Client: What catches the eye at this site is a phenylalanine at the end of a target helix, with an arginine-bearing loop on one side and a strand on the other. The target is a RAMP superfamily CRISPR-associated protein from Prevotellamassilia timonensis, perhaps one domain of it. Its sequence is: MKDIAYTLTFHSYWHCGAGLAAGADVDLLVVKDADGLPYVPGKTLKGLLREAIENLQQYAPEKYGQADIEACMGKLETDSKCLKKGASFFGNVTLSKVEHDALARRADLKKFLYDSISATAIDSETGVACEHSLRRMQVTVPCQLEGSILHVPDDCVTLITDGLKMIKRLGVGRNRGLGRCTLKIEEGKA
The binder is a 94-residue minibinder of three helices, and the starting design is: MSIEELVEAVEEALKNSREVIEEIRKRLEEKEKEGNPEDLAPQILLRFYVWQLEAIEEEYEEVRESYDAGESEEALEQLESLKERMQELLKKLQ

This is the structural model for those sequences.
């Protein structure tokens, strides 16, 4: 079992709201913690990672086919297997404790973490302007967050770390240039 | 304004932005070496403003590619927006 620490750096405005999967998105407000500060829920990161991992196993099964997604993430067919539990815990991706506490004390500065953009920004994919194109969408400024995955089975570590490196977008609006990011594994052993 | 004039204005602002970014990074590195800031919030925001300026630069490169590919009407609006956002950020950093 190993713990993986990483940083998530956004290179563009980003919108992380409820329903970050490819389905319906909430185009109004970003998620915030109890202190009004930005984060990415661990469930959101886990969903993106599962998608990246499934692609890696499909694309390079000889390298990744031995790693069992169930052992780490625990979702599929775990009910009938005694297992390797879906043992890993996906923590929220947050500002560092020091950064979080410093900003939490400065309510006057929190507003500089967010902006608002028009939903009428150019969308060439549908070709049709709809009534919803006049809405305002909240975004978070580019910033760096910290995350961790605890209790990763040793035989899944390479799949997980390579999967994290595959994540290049998070949140709504790939076709609007939002959510560009890079995940970097922190090599410290802790 | 012509799109050519706007491109020149944006590129000049980007040049200034890069100089500001470098100065800010040096200040942040020096501050980290000192190792005892009592109030970190302004420094954290300064770093985030640097990342905002870098994001605008990346967005400009994308707009430039679209313009070079013949999508000129959208480019004018996008360049005006980039210029305004960059000028506003640079003013806040003074």
């Amino acid at each position: 079992m190993k713990d993986i620490a990483y940083t998530l750096t956004f290179h563009s405005y980003w919108h992380c709201g409820a329903g970050l999967a490819a389905g319906a998105d909430v185009d109004l407000l970003v998620v915030k913690d109890a202190d009004g500060l930005p984060y990415v829920p661990g469930k959101t990161l886990k969903g993106l990672l599962r998608e990246a991992i499934e692609n890696l196993q499909q694309y390079a099964p000889e390298k990744y086919g031995q790693a069992d997604i169930e052992a780490c993430m625990g979702k599929l067919e775990t009910d009938s297997k005694c297992l390797k539990k879906g043992a890993s815990f996906f923590g929220n991706v947050t500002l560092s404790k020091v950064e979080h506490d410093a900003l939490a004390r400065r309510a006057d500065l929190k507003k500089f973490l967010y902006d608002s953009i028009s939903a009428t920004a150019i969308d060439s994919e549908t070709g049709v302007a709809c009534e919803h194109s006049l809405r305002r969408m909240q975004v978070t400024v580019p910033c760096q967050l910290e995350g961790s995955i605890l209790h990763v089975p040793d035989d899944c570590v390479t799949l997980i770390t390579d999967g994290l490196k595959m994540i290049k977008r998070l949140g709504v609006g790939r076709n609007r240039g939002l959510g560009r990011c890079t995940l970097k594994i922190e090599e410290g052993k802790a | 304004m012509s799109i050519e004039e706007l491109v020149e204005a944006v590129e000049e602002a980007l040049k200034n932005s890069r100089e500001v970014i470098e100065e800010i990074r040096k200040r942040l590195e020096e501050k980290e070496k000192e190792g005892n800031p009592e109030d970190l919030a302004p420094q954290i925001l300064l770093r985030f403003y640097v990342w905002q300026l870098e994001a605008i630069e990346e967005e400009y490169e994308e707009v430039r590619e679209s313009y070079d590919a013949g999508e000129s009407e959208e480019a004018l609006e996008q360049l005006e927006s980039l210029k305004e956002r960059m000028q506003e950020l640079l003013k806040k950093l003074q």

Consultant: That phenylalanine is the target's Phe112. Nothing here has been measured: structures and outcomes alike are computed. In the starting model, the binder's second helix does most of the work. Leu45 lies against Phe112, Phe48 against Leu113 and Val141, and Trp51 against Pro142, while Arg47 pairs with Glu99.

Client: Is binding to the target worse or better with phenylalanine 48 to methionine and tyrosine 49 to glutamine, both mid-helix 2?

Consultant: Neither; it is predicted to be about unchanged, so the starting design remains the incumbent. Met48 still touches the target's Leu113, Val141 and Cys143, losing only Leu95. Tyr49 merely grazes Phe112, and Gln49 gives that up. One greasy side chain probably stands in for another at 48.

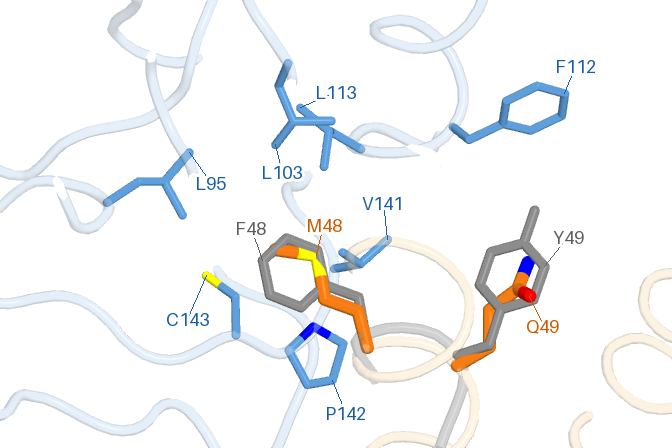
Phenylalanine 48 to methionine and tyrosine 49 to glutamine, old side chains gray and new ones orange, with the target's Leu113, Val141 and Cys143 among the residues in blue. Dashes in these pictures mark polar contacts in a single prediction; the text counts only contacts that most of the models share.

Client: I only have budget for variants that improve binding. Does leucine 45 to tyrosine, with glutamine 52 to aspartate and glutamate 62 to lysine, qualify?

Consultant: It doesn't; predicted binding goes down by a large margin, and the incumbent stays. The old Leu45 rests on the target's Leu109 and Phe112, Gln52 on Val141 and Pro142, and Glu62 pairs with Arg180. The variant has no reliable modelled placement, so its contacts can't be read. Lys62 would face Arg180 with like charge, which may contribute, but the three swaps can't be separated.

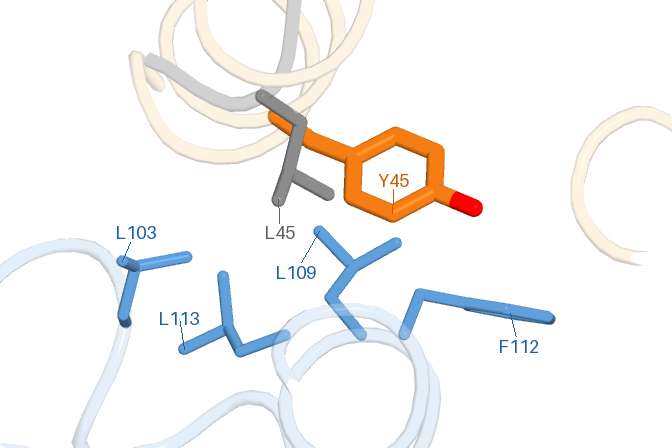
Leucine 45 to tyrosine, with the target's Leu103, Leu109, Phe112 and Leu113.

Client: What's the binding verdict on tryptophan 51 to arginine, further along helix 2?

Consultant: Indifferent: no real change is predicted, and the incumbent stays. Trp51 covers the target's Pro142, Cys143 and Gln144; Arg51 keeps the first two. Arginine's long carbon chain can plausibly replace part of the ring's contact.

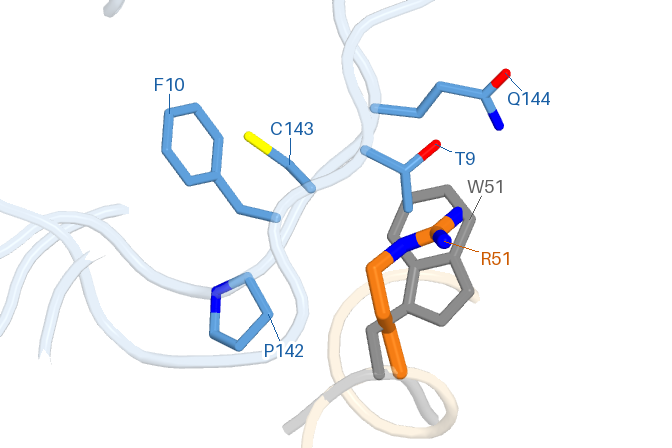
Tryptophan 51 to arginine, with the target's Thr9, Phe10, Pro142, Cys143 and Gln144.

Client: How does binding shift, if at all, with the leucine 45 to isoleucine and phenylalanine 48 to lysine variant?

Consultant: It shifts upward, by prediction, and both swaps carry forward into a new incumbent. Ile45 keeps Phe112 and trades Leu109 for Leu103 and Leu113. Lys48 still lies along Leu113, Val141 and Cys143, and now forms a salt bridge with the target's Glu99, replacing the one from Arg47. Tyr49 also gains a hydrogen bond to Phe112's backbone. Lysine likely suits this spot because it offers both a carbon chain and a positive charge, though the two swaps are not tested apart.

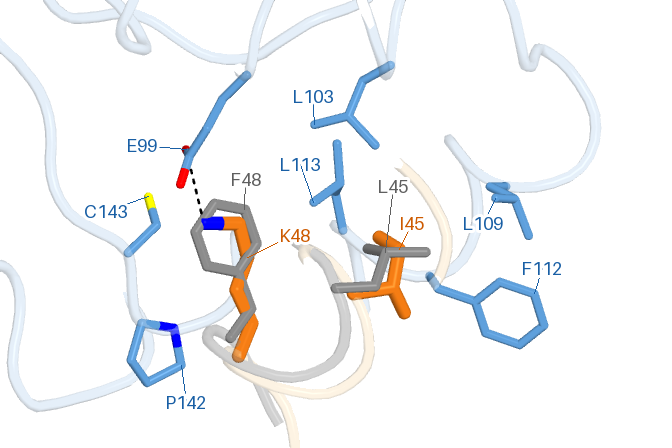
Phenylalanine 48 to lysine and leucine 45 to isoleucine, with the target's Glu99, Leu103, Phe112 and Leu113 among those drawn.

Client: Tag this variant better, worse or tie: isoleucine 44 to tyrosine, isoleucine 45 to phenylalanine, and glutamate 77 to valine on helix 3.

Consultant: Worse, and by a wide predicted margin; the incumbent stays. Ile44 sits on the target's Glu99 and Leu103, and Ile45 on Leu103, Phe112 and Leu113, while Glu77 has no lasting contact. The variant's modelled position is too uncertain to interpret. Two larger aromatic side chains may be too bulky here, but that is only an inference.

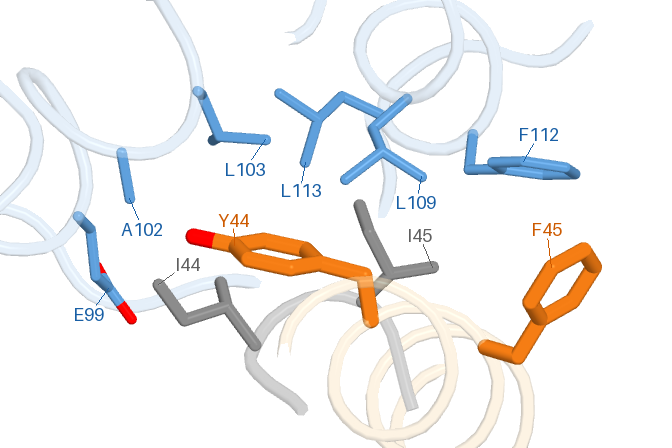
Isoleucine 44 to tyrosine and isoleucine 45 to phenylalanine, with the target's Glu99, Leu103, Leu109 and Phe112 among those drawn.

Client: Is binding worse or better with proline 42 to aspartate, at the start of helix 2, plus isoleucine 45 to valine and glutamate 77 to threonine?

Consultant: Neither; the prediction is roughly level, and the incumbent stays. Pro42 leaves the target's Leu109, and Asp42 instead pairs with Arg106. Val45 holds Phe112 and picks up Leu109, but drops Leu103 and Leu113. Position 77 touches nothing either way. The new charge pair may simply offset the lost nonpolar contact.

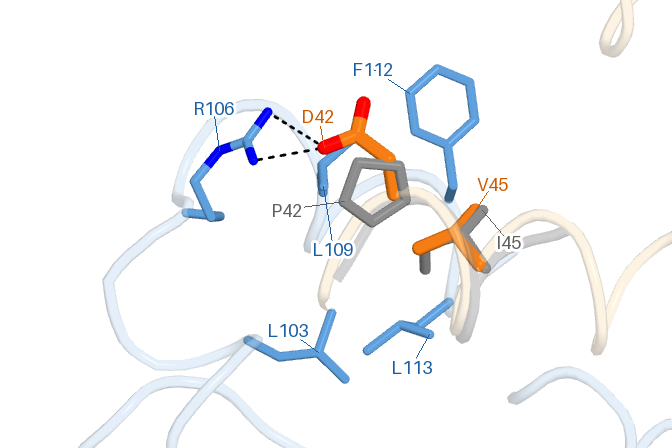
Isoleucine 45 to valine and proline 42 to aspartate, with the target's Leu103, Arg106, Leu109, Phe112 and Leu113.

Client: Does glutamate 38 to glutamine, in the loop before helix 2, qualify as an improvement?

Consultant: It doesn't; predicted binding is flat, and the incumbent stays. Both side chains make only a glancing contact with the target's Arg106, so losing the charge probably costs little.

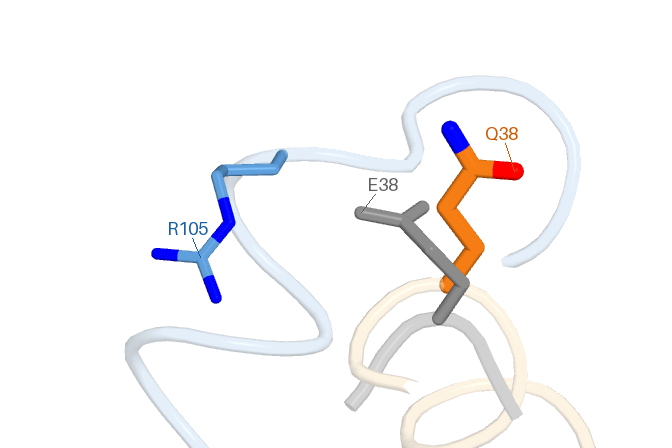
Glutamate 38 to glutamine, with the target's Arg105.

Client: What's the verdict on glutamate 74 to leucine and leucine 89 to tyrosine, both on helix 3?

Consultant: Favorable: stronger binding is predicted, and both swaps carry forward. Leu89 touches nothing on the target, whereas Tyr89 reaches Tyr13, where an aromatic neighbor is plausibly welcome. Gln52 also meets Tyr13. Leu74 makes no steady contact, so its share of the gain is unclear.

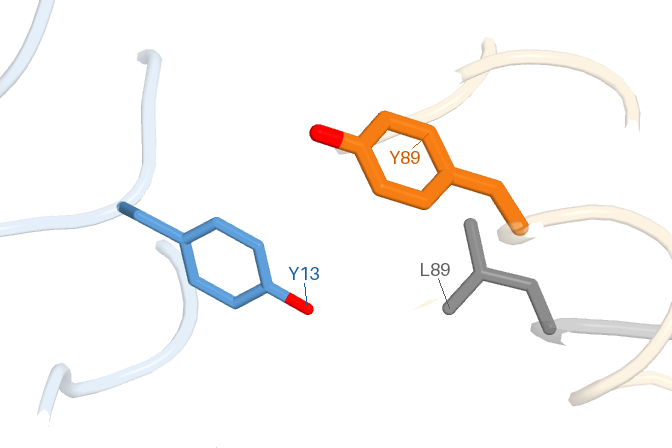
Leucine 89 to tyrosine, with the target's Tyr13.

Client: How does binding shift with alanine 41 to valine, isoleucine 44 to lysine and glutamate 62 to glutamine?

Consultant: It shifts sharply downward, by prediction, and the incumbent stays. Ala41 sits against the target's Leu103 and Arg106, and Ile44 against Glu99; Glu62 no longer has a steady partner. The variant settles into no dependable modelled pose. Lys44 could in principle pair with Glu99, so the contacts leave the cause open.

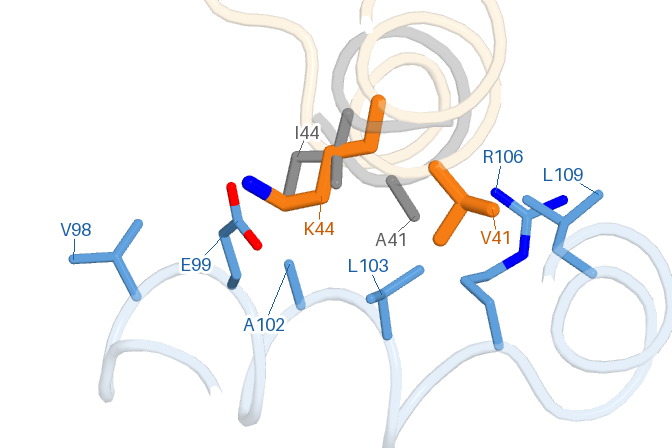
Isoleucine 44 to lysine and alanine 41 to valine, the variant laid onto the earlier design's pose, with the target's Glu99, Leu103 and Arg106 among those drawn.

Client: Better, worse or tie for tyrosine 49 to phenylalanine with glutamate 59 to glutamine?

Consultant: Worse, again by a large predicted margin; the incumbent stays. Tyr49's side chain hydrogen-bonds to the backbone of the target's Phe112. Phe49 has no hydroxyl, so it loses that bond and only brushes Phe112, a likely part of the cost. Gln59 also gives up a slight touch on Arg180, so the blame can't be assigned cleanly.

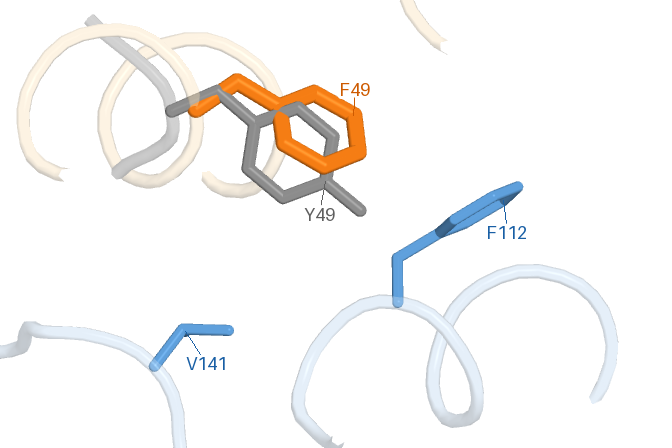
Tyrosine 49 to phenylalanine, with the target's Phe112 and Val141.

Client: Is binding worse or better with isoleucine 56 to valine and glutamate 62 to aspartate, late in helix 2?

Consultant: Neither; little change is predicted, and the incumbent stays. Neither position holds a steady target contact before or after, which fits the flat result.

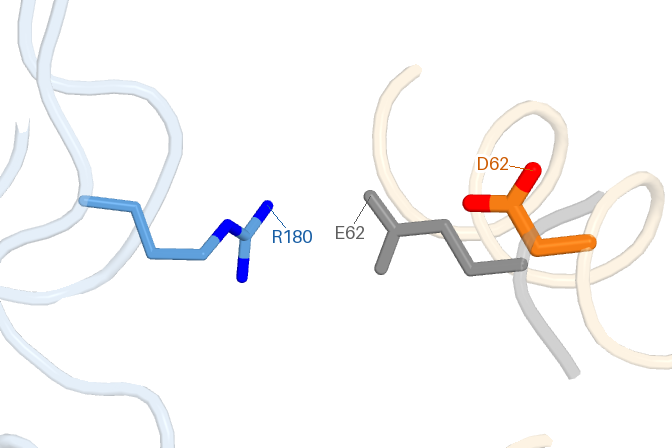
Glutamate 62 to aspartate, with the target's Arg180.

Client: Does lysine 48 to methionine, alongside glutamate 38 to aspartate and glutamate 59 to methionine, qualify?

Consultant: It doesn't; predicted binding drops a long way, and the incumbent stays. Met48 keeps the target's Leu113, Val141 and Cys143 but, being uncharged, cannot pair with Glu99. Position 38 also loses its backbone hydrogen bond to Arg106, and Met59 its light touch on Arg180. The lost charge at 48 is a plausible cause, not an isolated one.

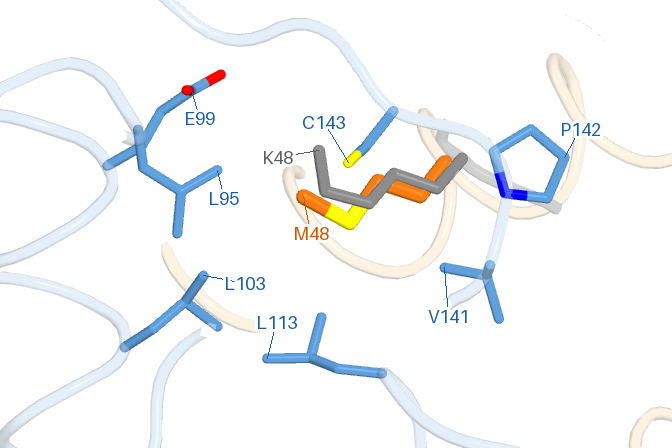
Lysine 48 to methionine, with the target's Glu99, Leu113, Val141 and Cys143 among those drawn.

Client: What's the verdict on tyrosine 49 to glutamate, glutamate 88 to leucine and lysine 92 to arginine, the last two on helix 3?

Consultant: Unfavorable: much weaker binding is predicted, and the incumbent stays. Glu49 loses the hydrogen bond to Phe112's backbone and puts a charge beside that greasy ring, which probably hurts. Lys92 bonds to the target's Tyr13 and pairs with Asp115; Arg92 swaps both for Phe112's backbone. Position 88 touches nothing. The swaps remain entangled.

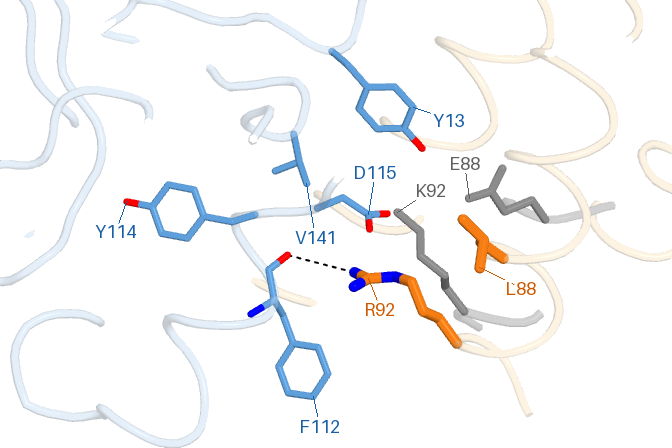
Lysine 92 to arginine and glutamate 88 to leucine, with the target's Tyr13, Phe112, Tyr114, Asp115 and Val141.

Client: How does binding shift with serine 17 to alanine and arginine 27 to lysine, both on helix 1, plus isoleucine 56 to valine?

Consultant: It shifts upward, by prediction, and all three swaps carry forward. None touches the target. Elsewhere, Asp39 now pairs with the target's Arg106 and Tyr49 lies on Phe112, while Tyr89 lets go of Tyr13. The contacts don't show which swap matters or why.

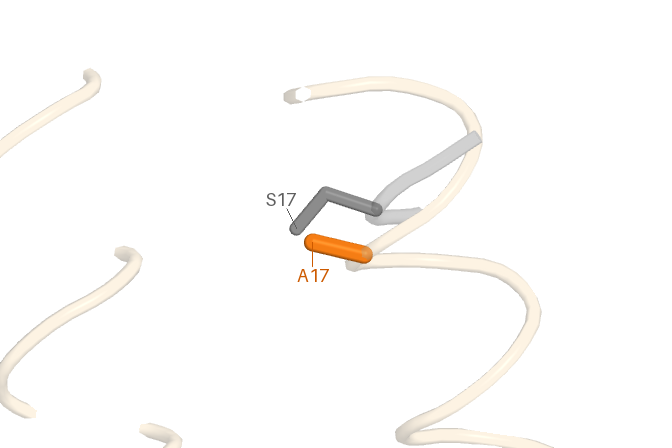
Serine 17 to alanine, the old binder laid onto the new pose, with no target residue close enough to be drawn.

Client: Tag lysine 92 to leucine, near the end of helix 3.

Consultant: Better, by prediction, and the swap carries forward. Lys92 hydrogen-bonds to the backbone of the target's Lys111 and Tyr114 and touches Phe112 and Asp115. Leu92 keeps only Phe112, a nonpolar match that may suit it better. The binder also shifts its pose, and Trp51 gains Thr9. This swap stands alone, so the gain is its own.

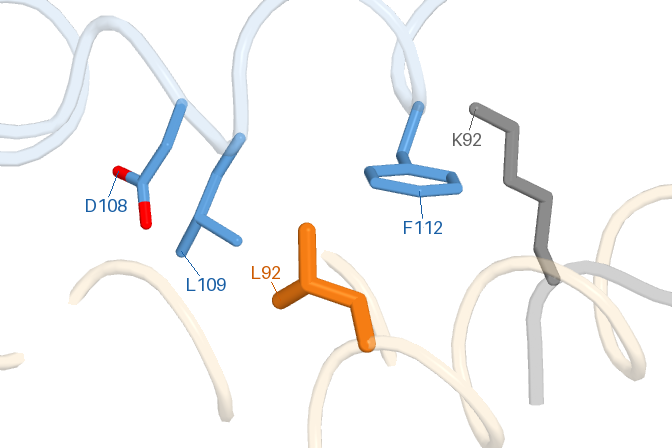
Lysine 92 to leucine, the old binder laid onto the new pose, with the target's Asp108, Leu109 and Phe112.

Client: Is binding worse or better with isoleucine 44 to leucine, lysine 48 to arginine and arginine 85 to serine on helix 3?

Consultant: Worse, by a large predicted margin; the incumbent stays. Leu44 keeps the target's Glu99 and Leu103. Arg48 loses both the Glu99 salt bridge and a hydrogen bond to Pro142's backbone. Arg85 bonds to the backbone of Lys111 and Tyr114 and covers Phe112 and Asp115; Ser85, probably too short, reaches none of them. The loss can't be divided between the swaps.

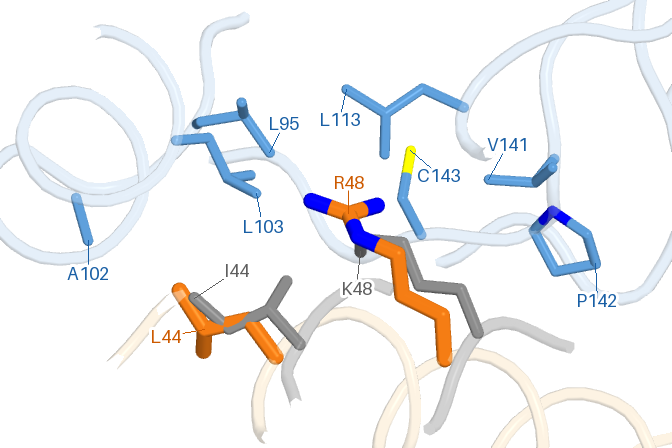
Lysine 48 to arginine and isoleucine 44 to leucine, with the target's Leu103, Leu113, Val141 and Pro142 among those drawn.

Client: Does glutamine 52 to methionine with glutamate 59 to aspartate qualify?

Consultant: It doesn't; predicted binding goes down, and the incumbent stays. Met52 keeps the target's Tyr13 and Pro142 but loses Ser12 and the hydrogen bond to Tyr13's backbone, which its side chain is poorly suited to make. Asp59 keeps its salt bridge with Arg180 but less contact around it.

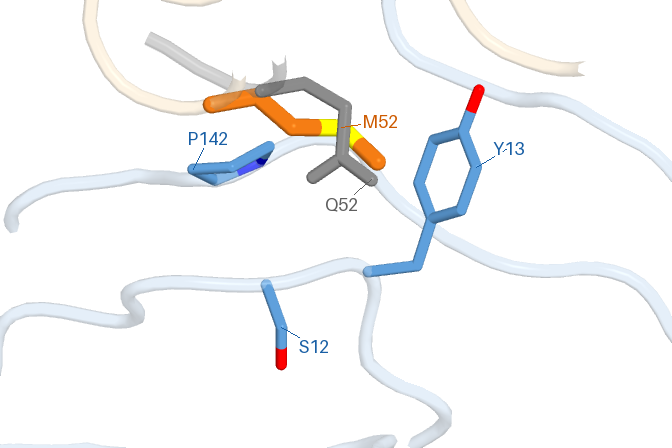
Glutamine 52 to methionine, with the target's Ser12, Tyr13 and Pro142.

Client: Which design stands at the end?

Consultant: The lysine 92 to leucine variant, with every swap carried before it. It is predicted to be far better than the start, with a confidently modelled interface: MSIEELVEAVEEALKNAREVIEEIRKKLEEKEKEGNPEDLAPQIILRKYVWQLEAVEEEYEEVRESYDAGESELALEQLESLKERMQEYLKLLQ

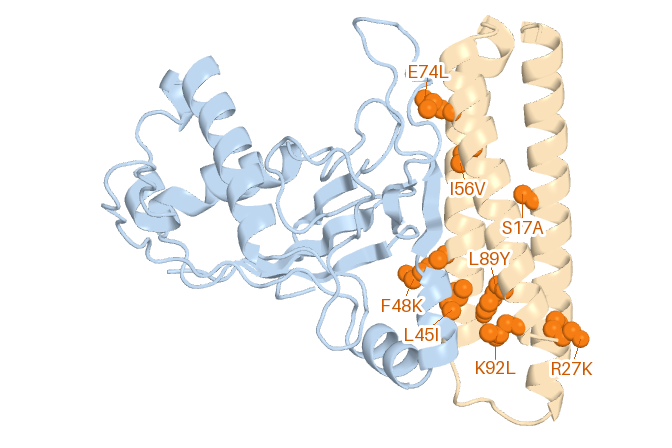
The whole final complex, target pale blue and binder pale orange, with the side chains that differ from the start as orange spheres.

Client: So what does this target want from a binder?

Consultant: The predictions favor a helix that sets compact nonpolar side chains at 44 and 45 against the target's Leu103 and Phe112. Isoleucine serves at both, valine is tolerated at 45, and aromatics there appear only in failing combinations. Position 48 favors lysine, which joins Glu99 to the nonpolar patch around Leu113 and Val141; arginine and methionine lose that salt bridge. Tyrosine at 49 looks valuable once it bonds to Phe112's backbone, and phenylalanine and glutamate both lose that bond.

Around the edge, glutamine at 52 suits Tyr13 and its neighbors, glutamate at 59 suits Arg180, and aspartate at 39 suits Arg106. On helix 3, the predictions favor a long, positive arginine at 85 and leucine at 92, over Phe112. Only the swap at 92 has a gain proven separable within these predictions; the other lessons rest partly on combinations. What to avoid is positive charge facing Arg180, bulk at 44 and 45, and trading away side chains that bond to the target's backbone.